Designing an antibody Fv against a DUF4258 domain-containing protein

The target is a DUF4258 domain-containing protein from the TACK group: MIIFTIHALERIKSRRISKDDVISCIENPDRTLKLNGMLRTVKREDNKVLVVICRKSNSDVIVITAYRSTKKRKYL

The starting Fv, numbered sequentially along each chain: VH: EVQLVESGGGLVQPGGSLKLSCAASGFTLSNNAVHWVRQASGKGLEWVGRIEDKDFDYATAYAASMRGRLTISRDDSKNTAFLQMNSLKSDDTAMYYCVIQGFITLGQWGQGTLVTVSS VL: DIVMTQSPLSLSVTPGEPASISCRSSQSLLTEDDLNMLEWYLQKPGQSPQPLIYLASTRASGVPDRFSGSGSGTDFTLKIIRVEAEDAGTYYCMQSVQPTSTFGQGTRLEIK

Backbone model:
């Protein structure tokens, strides 16, 4: 199950990122990195990437934050 | 009921060794990082170390003050984590807690097991 | 390891008055993903520590809104608007930006 923290909900709202886009980035990423107990998943969009920071806990995946970036080479 | 129960504490002489256990019940340990935190009587919290879950290759990290004397391990099939301590000193006397990292915070603490290092 | 320094180490507050606790880190706690990896914990007398704040400013579940966290980078503050008797205990900041987490020394809050 994918669960959003209050922090994540505030960030995706202010950044105009849909929950569906975040879920897609977690379930079907183009790249995944392991970062000190967290995961960064990255998915290509037209001229940007969507970046999601999440953590696994039990059988859940917990979204911490998400943002978009034009720096495709940095994340892919 | 979700619980963490530490065991294996007790009195040990300086230079000795001790293995602490942390048994989880009411949930599965396997997708959670496990931390050890200690607190000497009347003192503050001191982070000791951590072991990640399988998805992070069981990576460990240890406080600089404890590095080289500790090994943290886990057996997910037994729902248990361990802290092996060697070359114990009197200033290692403390209550030792195992702690589950939930999503971000150290949210689930055991009741602790007391380690006393005294001659 | 990152050194976490709290100030003050002890304070005594009349019920209903505000309290403020400072935490400074020897290195920035801000990640490249714009996350301040700073947490606050309360250990009440005779109890295990409980989380209060994560990501510097987000209240943990069940924490009253009289608690607030602020700050970024190396300087962080925990505030209690109106202290209640149940707030007595020791408050710790902790960084989790590095694999080797570290606690501050603790701030003992006493109720007058």
């Amino acid at each position: 199950m994918i669960i959003f923290t209050i922090h994540a909900l505030e960030r995706i709202k202010s950044r105009r990122i849909s929950k569906d886009d975040v879920i897609s980035c977690i379930e079907n990423p183009d790249r995944t990195l392991k970062l000190n107990g967290m995961l960064r998943t990255v998915k290509r969009e037209d001229n940007k990437v969507l970046v999601v920071i999440c953590r696994k806990s039990n059988s859940d995946v917990i979204v911490i934050t998400a943002y978009r970036s034009t720096k495709k080479r940095k994340y892919l | 009921e979700v619980q963490l129960v530490e065991s294996g504490g007790g009195l040990v002489q300086p230079g000795g060794s001790l293995k602490l256990s942390c048994a989880a019940s009411g949930f599965t340990l396997s997708n959670n990082a496990v931390h050890w935190v200690r607190q000497a009587s009347g003192k503050g919290l001191e982070w000791v170390g951590r072991i990640e879950d399988k998805d992070f290759d069981y990576a460990t990290a240890y406080a600089a003050s404890m590095r080289g004397r500790l090994t943290i391990s886990r057996d997910d099939s037994k729902n248990t984590a361990f802290l092996q301590m060697n070359s114990l000193k009197s200033d290692d006397t403390a209550m030792y807690y195992c702690v589950i990292q939930g999503f971000i915070t150290l949210g689930q603490w055991g009741q602790g097991t007391l380690v006393t290092v005294s001659s | 390891d990152i050194v976490m320094t709290q100030s003050p180490l002890s304070l005594s507050v009349t019920p209903g008055e505000p309290a403020s606790i400072s935490c400074r880190s020897s290195q920035s706690l801000l990640t490249e993903d714009d996350l301040n990896m700073l947490e606050w914990y309360l250990q009440k007398p005779g109890q295990s520590p409980q989380p209060l704040i994560y990501l510097a400013s987000t209240r943990a579940s069940g924490v009253p809104d009289r608690f607030s966290g602020s700050g970024s980078g190396t300087d962080f503050t925990l505030k209690i608007i109106r202290v209640e008797a149940e707030d007595a205990g020791t408050y710790y900041c902790m960084q989790s930006v590095q694999p080797t987490s570290t606690f501050g020394q603790g701030t003992r809050l006493e109720i007058k």

All structures here are computed, and so is every verdict on whether a mutation strengthens, weakens or maintains binding; nothing was measured.

1. What happens when VH N32T, VH E52T and VL L55H are combined? The modelled interface deteriorates sharply. In the starting design, VH N32 hydrogen-bonds to target N58, VH E52 bonds to the backbone of target G37, and VL L55 rests against target H7. The mutant cannot be placed reliably on the target, so no single mutation can be blamed. The starting design remains the incumbent.

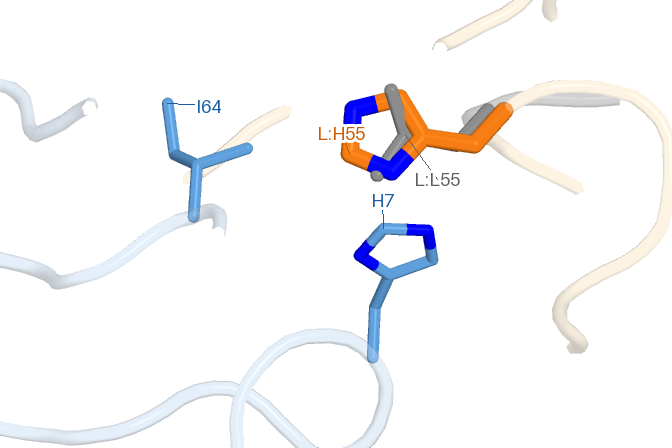
VL L55H near target H7 and I64, with the mutant overlaid on the earlier pose, the old side chain gray, the new one orange and target residues blue. Here and below, any dashes link polar atoms that lie close in one sampled model; the text counts only contacts that most of the models share.

2. How does VH N31D affect CDR-H1? Computed binding is essentially unchanged. The similarly shaped aspartate still touches target N58, but trades a hydrogen bond to that residue's backbone for bonds to target S59. The exchange appears even, and the incumbent stays.

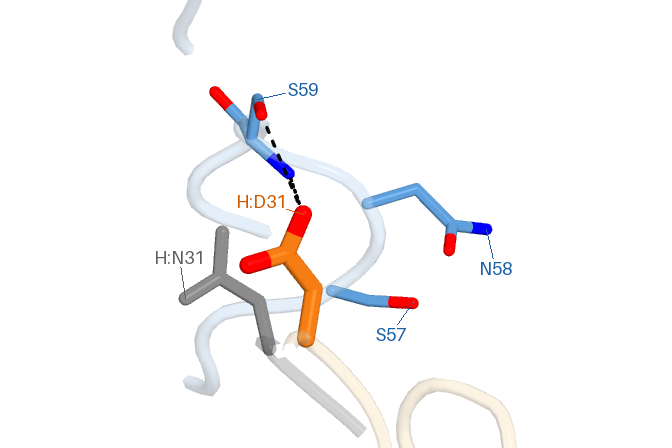
VH N31D beside target S57, N58 and S59.

3. What does VL E32Y do in CDR-L1? It is expected to reduce affinity and is dropped. The glutamate forms salt bridges with target R40 and K74, whereas tyrosine only packs against and hydrogen-bonds to K74. A neutral ring seems a poor substitute for negative charge in this basic patch.

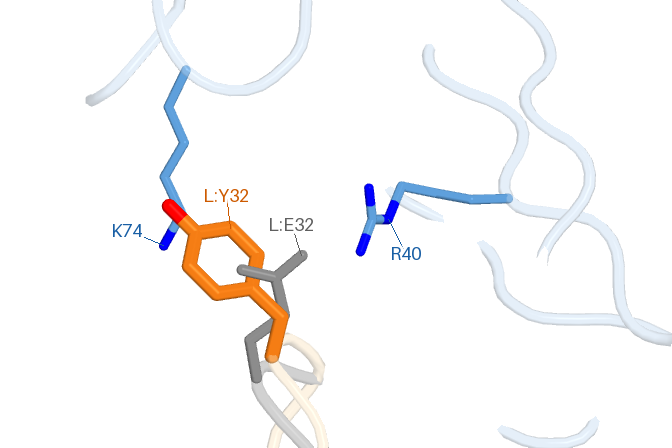
VL E32Y with target R40 and K74.

4. How do VH F27Q, VL Y54D and VL P99F fare together? The calculation disfavors them, and the incumbent stands. VH Q27 gains a hydrogen bond to target N58, but VL D54 loses the tyrosine's faint contact with target T5 and I6, and VL F99 only grazes target N36, where proline sat snugly. Bonds from VH R50 and the VL S96 backbone to N36 also vanish, as does VL M37 packing against target M38. Disturbance around this target loop may explain the result, though the mutations cannot be separated.

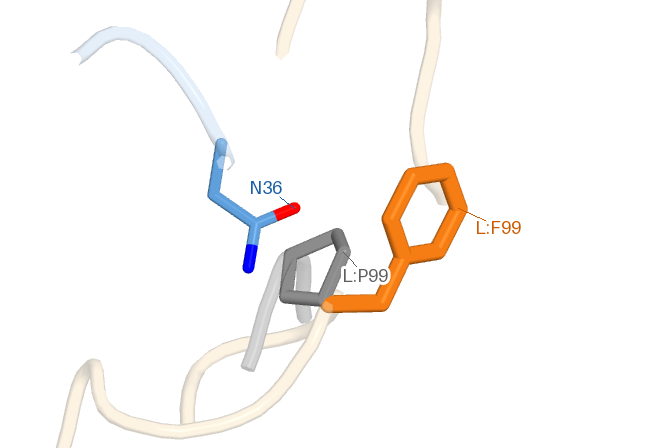
VL P99F next to target N36.

5. What follows from VL D33S? This mutation is predicted to destabilize the complex severely and is rejected. Like aspartate, serine lies against target I53 and Y67 and hydrogen-bonds to Y67, but it cannot form the salt bridge with target R40. VH N32 also loses its bond to target N58. With the other local contacts preserved, the missing charge is the likeliest cause.

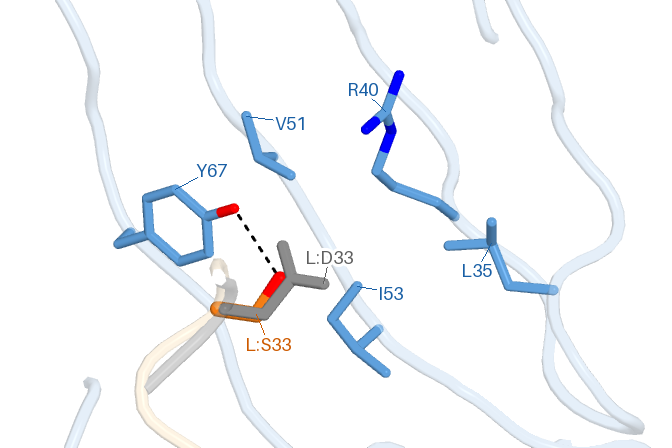
VL D33S among target R40, V51, I53 and Y67.

6. What is the effect of VH D57E in CDR-H2? The modelled interface neither improves nor deteriorates appreciably. Both acids merely brush target K34, so the extra length probably matters little. Elsewhere, VL D34 gains a salt bridge with target R11, while the VL V97 backbone loses its bond to target N36. The incumbent is retained.

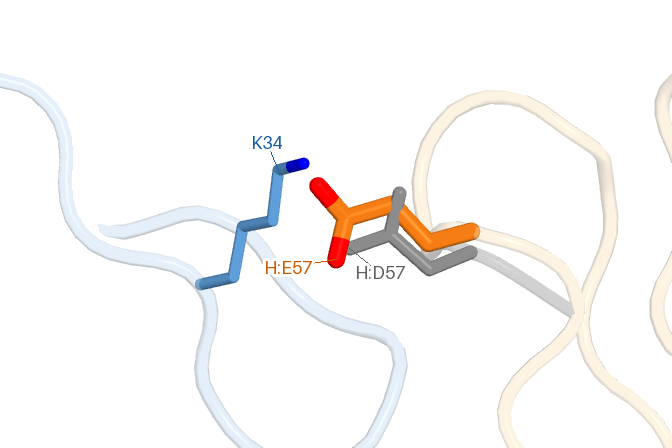
VH D57E near target K34.

7. How does the complex respond to VH F103G in CDR-H3? Computed binding goes up, and this mutant becomes the incumbent. Phenylalanine packs against target I62; glycine gives that up and hydrogen-bonds through its backbone to target R55 and S57. Removing the ring plausibly gives the loop the room and flexibility to reach this target strand.

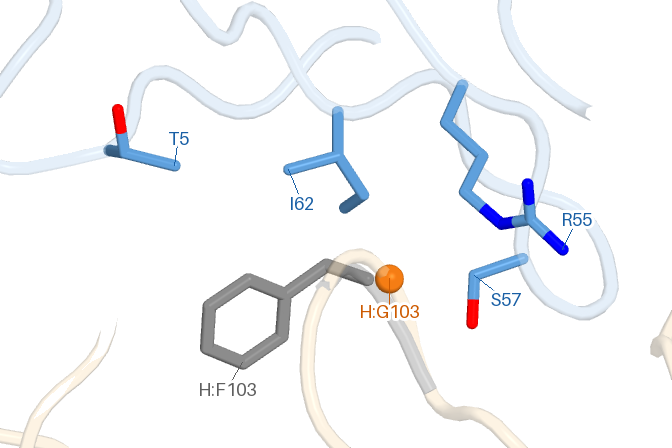
VH F103G with target T5, R55, S57 and I62.

8. What comes of combining VH Q101E, VH G103F and VL T58S? Computed binding goes down, so the incumbent keeps VH G103. The restored phenylalanine contacts target I3, T5 and I62, but the backbone bonds to target R55 and S57 disappear. VH E101, despite its charge, loses glutamine's hydrogen bond and packing with R55, while VL S58 remains as peripheral as threonine. VH E52 also swaps its R55 salt bridge for a bond to the target G37 backbone, and VH I104 leaves target I64. Weaker engagement of R55 is a reasonable explanation, shared among the mutations.

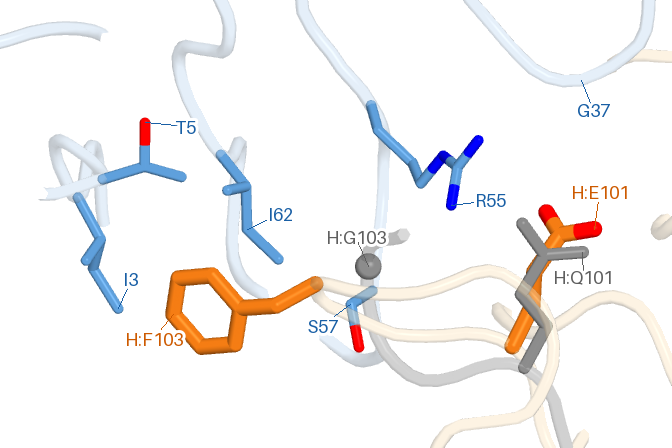
VH G103F and VH Q101E with target residues including R55, S57 and I62.

9. What about VH F56H with VL L35M and VL L55E? The calculation strongly disfavors this mutant, and it is discarded. In the incumbent, VH F56 covers target K34, G37, M38 and L39, VL L35 meets target I64 and T65, and VL L55 meets target H7 and I64. More polar or flexible replacements may weaken this packing, but no dependable binding arrangement emerges to show which matters.

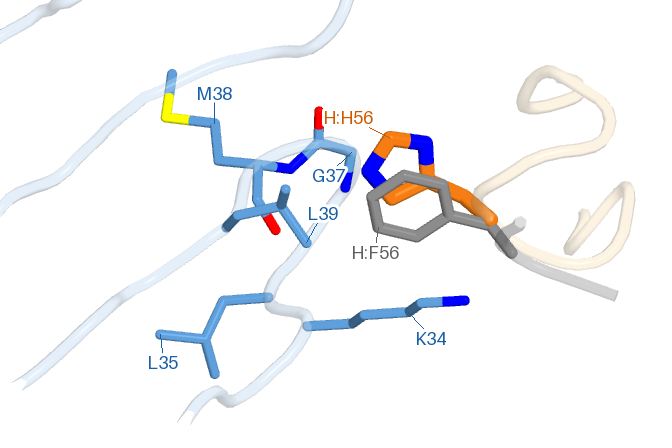
VH F56H with target K34, L35, G37, M38 and L39.

10. What do VH E52L, VH G102L and VL T58Y do together? They are expected to enhance affinity, and all enter the new incumbent. VL T58 hardly reaches the target helix, whereas tyrosine lies along its I6, H7 and E10 and hydrogen-bonds to E10. VH L52 exchanges the salt bridge with target R55 for packing against target G37, and VH L102 only skims target S57 and N58. The added helix coverage is a plausible source of the gain, but this mutant does not isolate it.

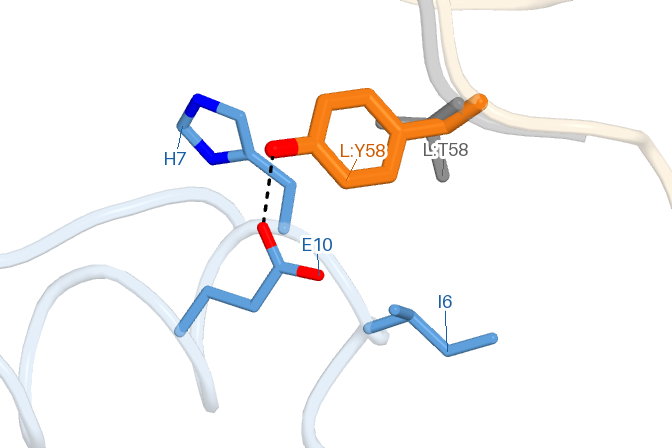
VL T58Y beside target I6, H7 and E10.

11. What difference does VL Y58F make? Predicted affinity holds about level, and the incumbent keeps tyrosine. Phenylalanine preserves the packing against target I6, H7 and E10 without the hydrogen bond to E10; VH N31 also slips off target K56. The hydroxyl therefore seems dispensable, and any benefit at this position more likely comes from the ring.

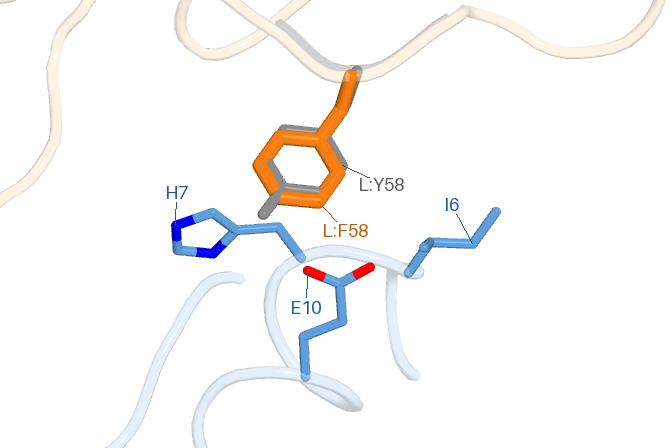
VL Y58F beside target I6, H7 and E10.

12. How does VH A33F fare in CDR-H1? The modelled interface deteriorates, so alanine stays. Alanine makes only glancing contact with target R55, while phenylalanine presses against both R55 and target G37. However, VH L52 loses G37, and VH Q101 loses its hydrogen bond to R55. The ring appears to gain its contacts by displacing its neighbors.

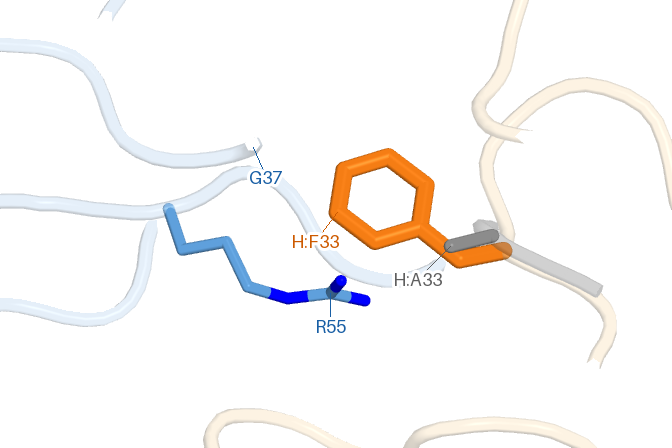
VH A33F with target G37 and R55.

13. What does VL L55N do in CDR-L2? It is predicted to destabilize the complex and is not kept. Leucine packs against target H7, but asparagine scarcely meets H7 or target I64, and VH Q101 stops packing against target R55. A polar amide probably suits this spot less well than a branched hydrocarbon.

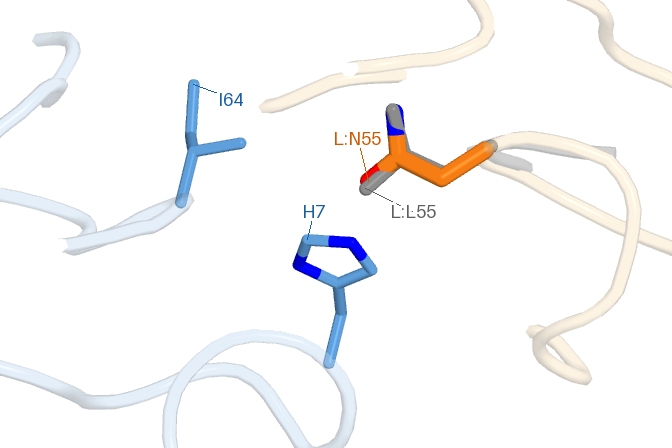
VL L55N near target H7 and I64.

14. What results from VL D33T? Computed binding goes down steeply, leaving the incumbent in place. The mutant has no trustworthy docked structure, so its contacts cannot be compared with those aspartate makes to target R40, I53 and Y67. Threonine, like serine, is uncharged, which again suggests that the R40 salt bridge is central.

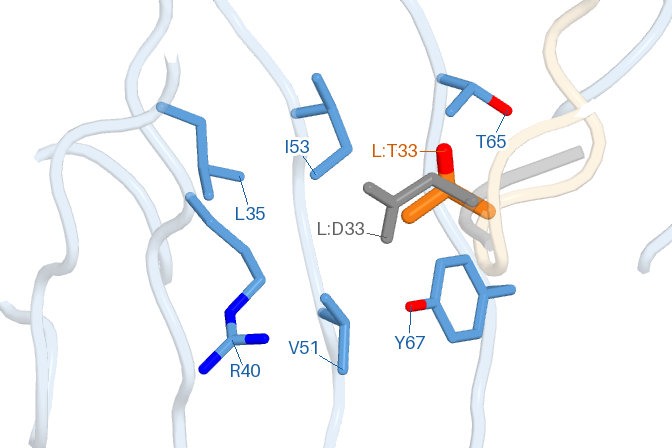
VL D33T with target residues including R40, I53 and Y67.

15. How does VH L52Y affect CDR-H2? It is expected to reduce affinity greatly, and leucine is retained. Tyrosine keeps the packing against target G37 and adds a hydrogen bond to its backbone. Yet VH R50 loses its bond to target N36, VH N31 leaves target K56, and VL Y54 leaves target T5. Such scattered losses suggest that the bulky ring shifts the whole Fv.

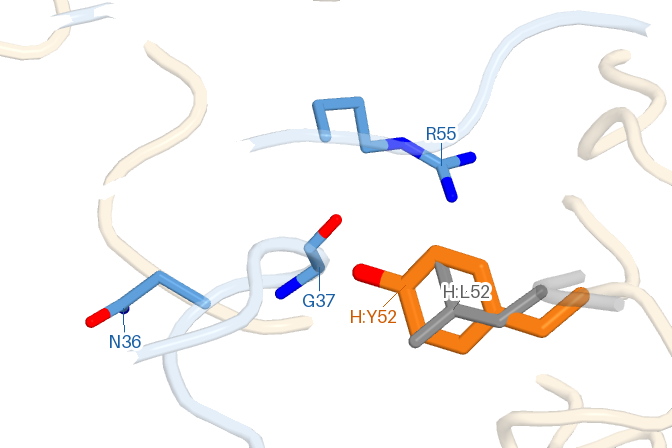
VH L52Y with target N36, G37 and R55.

16. What happens with VH T28N, VH F56Y and VL L55S? The calculation disfavors the combination, and the incumbent stays. VH N28, like threonine, only brushes target N58. VH Y56 still covers target K34, G37 and M38 and adds hydrogen bonds to the G37 and M38 backbones, but loses target L39. VL S55 gives up close packing with target H7. That echoes VL L55N, although serine cannot be singled out here.

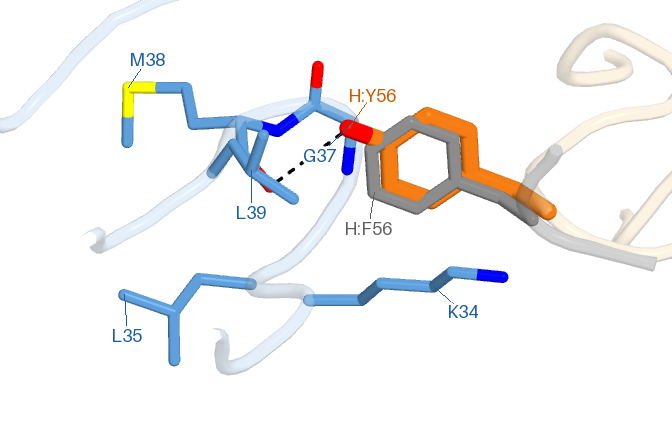
VH F56Y with target K34, L35, G37, M38 and L39.

The best design overall is mutant 10, carrying VH E52L, VH G102L, VH F103G and VL T58Y. It has a confidently modelled interface and is predicted to bind far better than the starting Fv.

Its sequence is: VH: EVQLVESGGGLVQPGGSLKLSCAASGFTLSNNAVHWVRQASGKGLEWVGRILDKDFDYATAYAASMRGRLTISRDDSKNTAFLQMNSLKSDDTAMYYCVIQLGITLGQWGQGTLVTVSS VL: DIVMTQSPLSLSVTPGEPASISCRSSQSLLTEDDLNMLEWYLQKPGQSPQPLIYLASYRASGVPDRFSGSGSGTDFTLKIIRVEAEDAGTYYCMQSVQPTSTFGQGTRLEIK

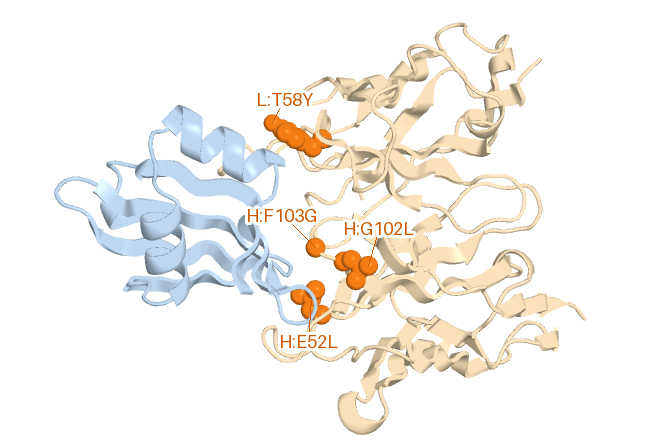
The final complex, with the target pale blue, the binder pale orange and side chains that differ from the start shown as orange spheres.

Against this target, the predictions favor acidic side chains facing R40 and K74: glutamate at VL 32 and, above all, aspartate at VL 33. Along the helix bearing target I6, H7 and E10, they favor leucine at VL 55 and a design with an aromatic ring at VL 58, whose hydroxyl is optional. Near target R55 and S57, they favor glycine at VH 103, which bonds through its backbone, alongside the retained VH Q101.

Around target residues 34 to 39, the favored design has VH F56 and VH L52 for packing and VH R50 and VL P99 at N36, though their individual contributions are less certain. VH 31 and VH 57 tolerate the conservative swaps tried. The predictions argue against neutralizing VL 32 or 33, making VL 55 polar, and placing large rings at VH 33, 52 or 103, where a local contact can come at the expense of others.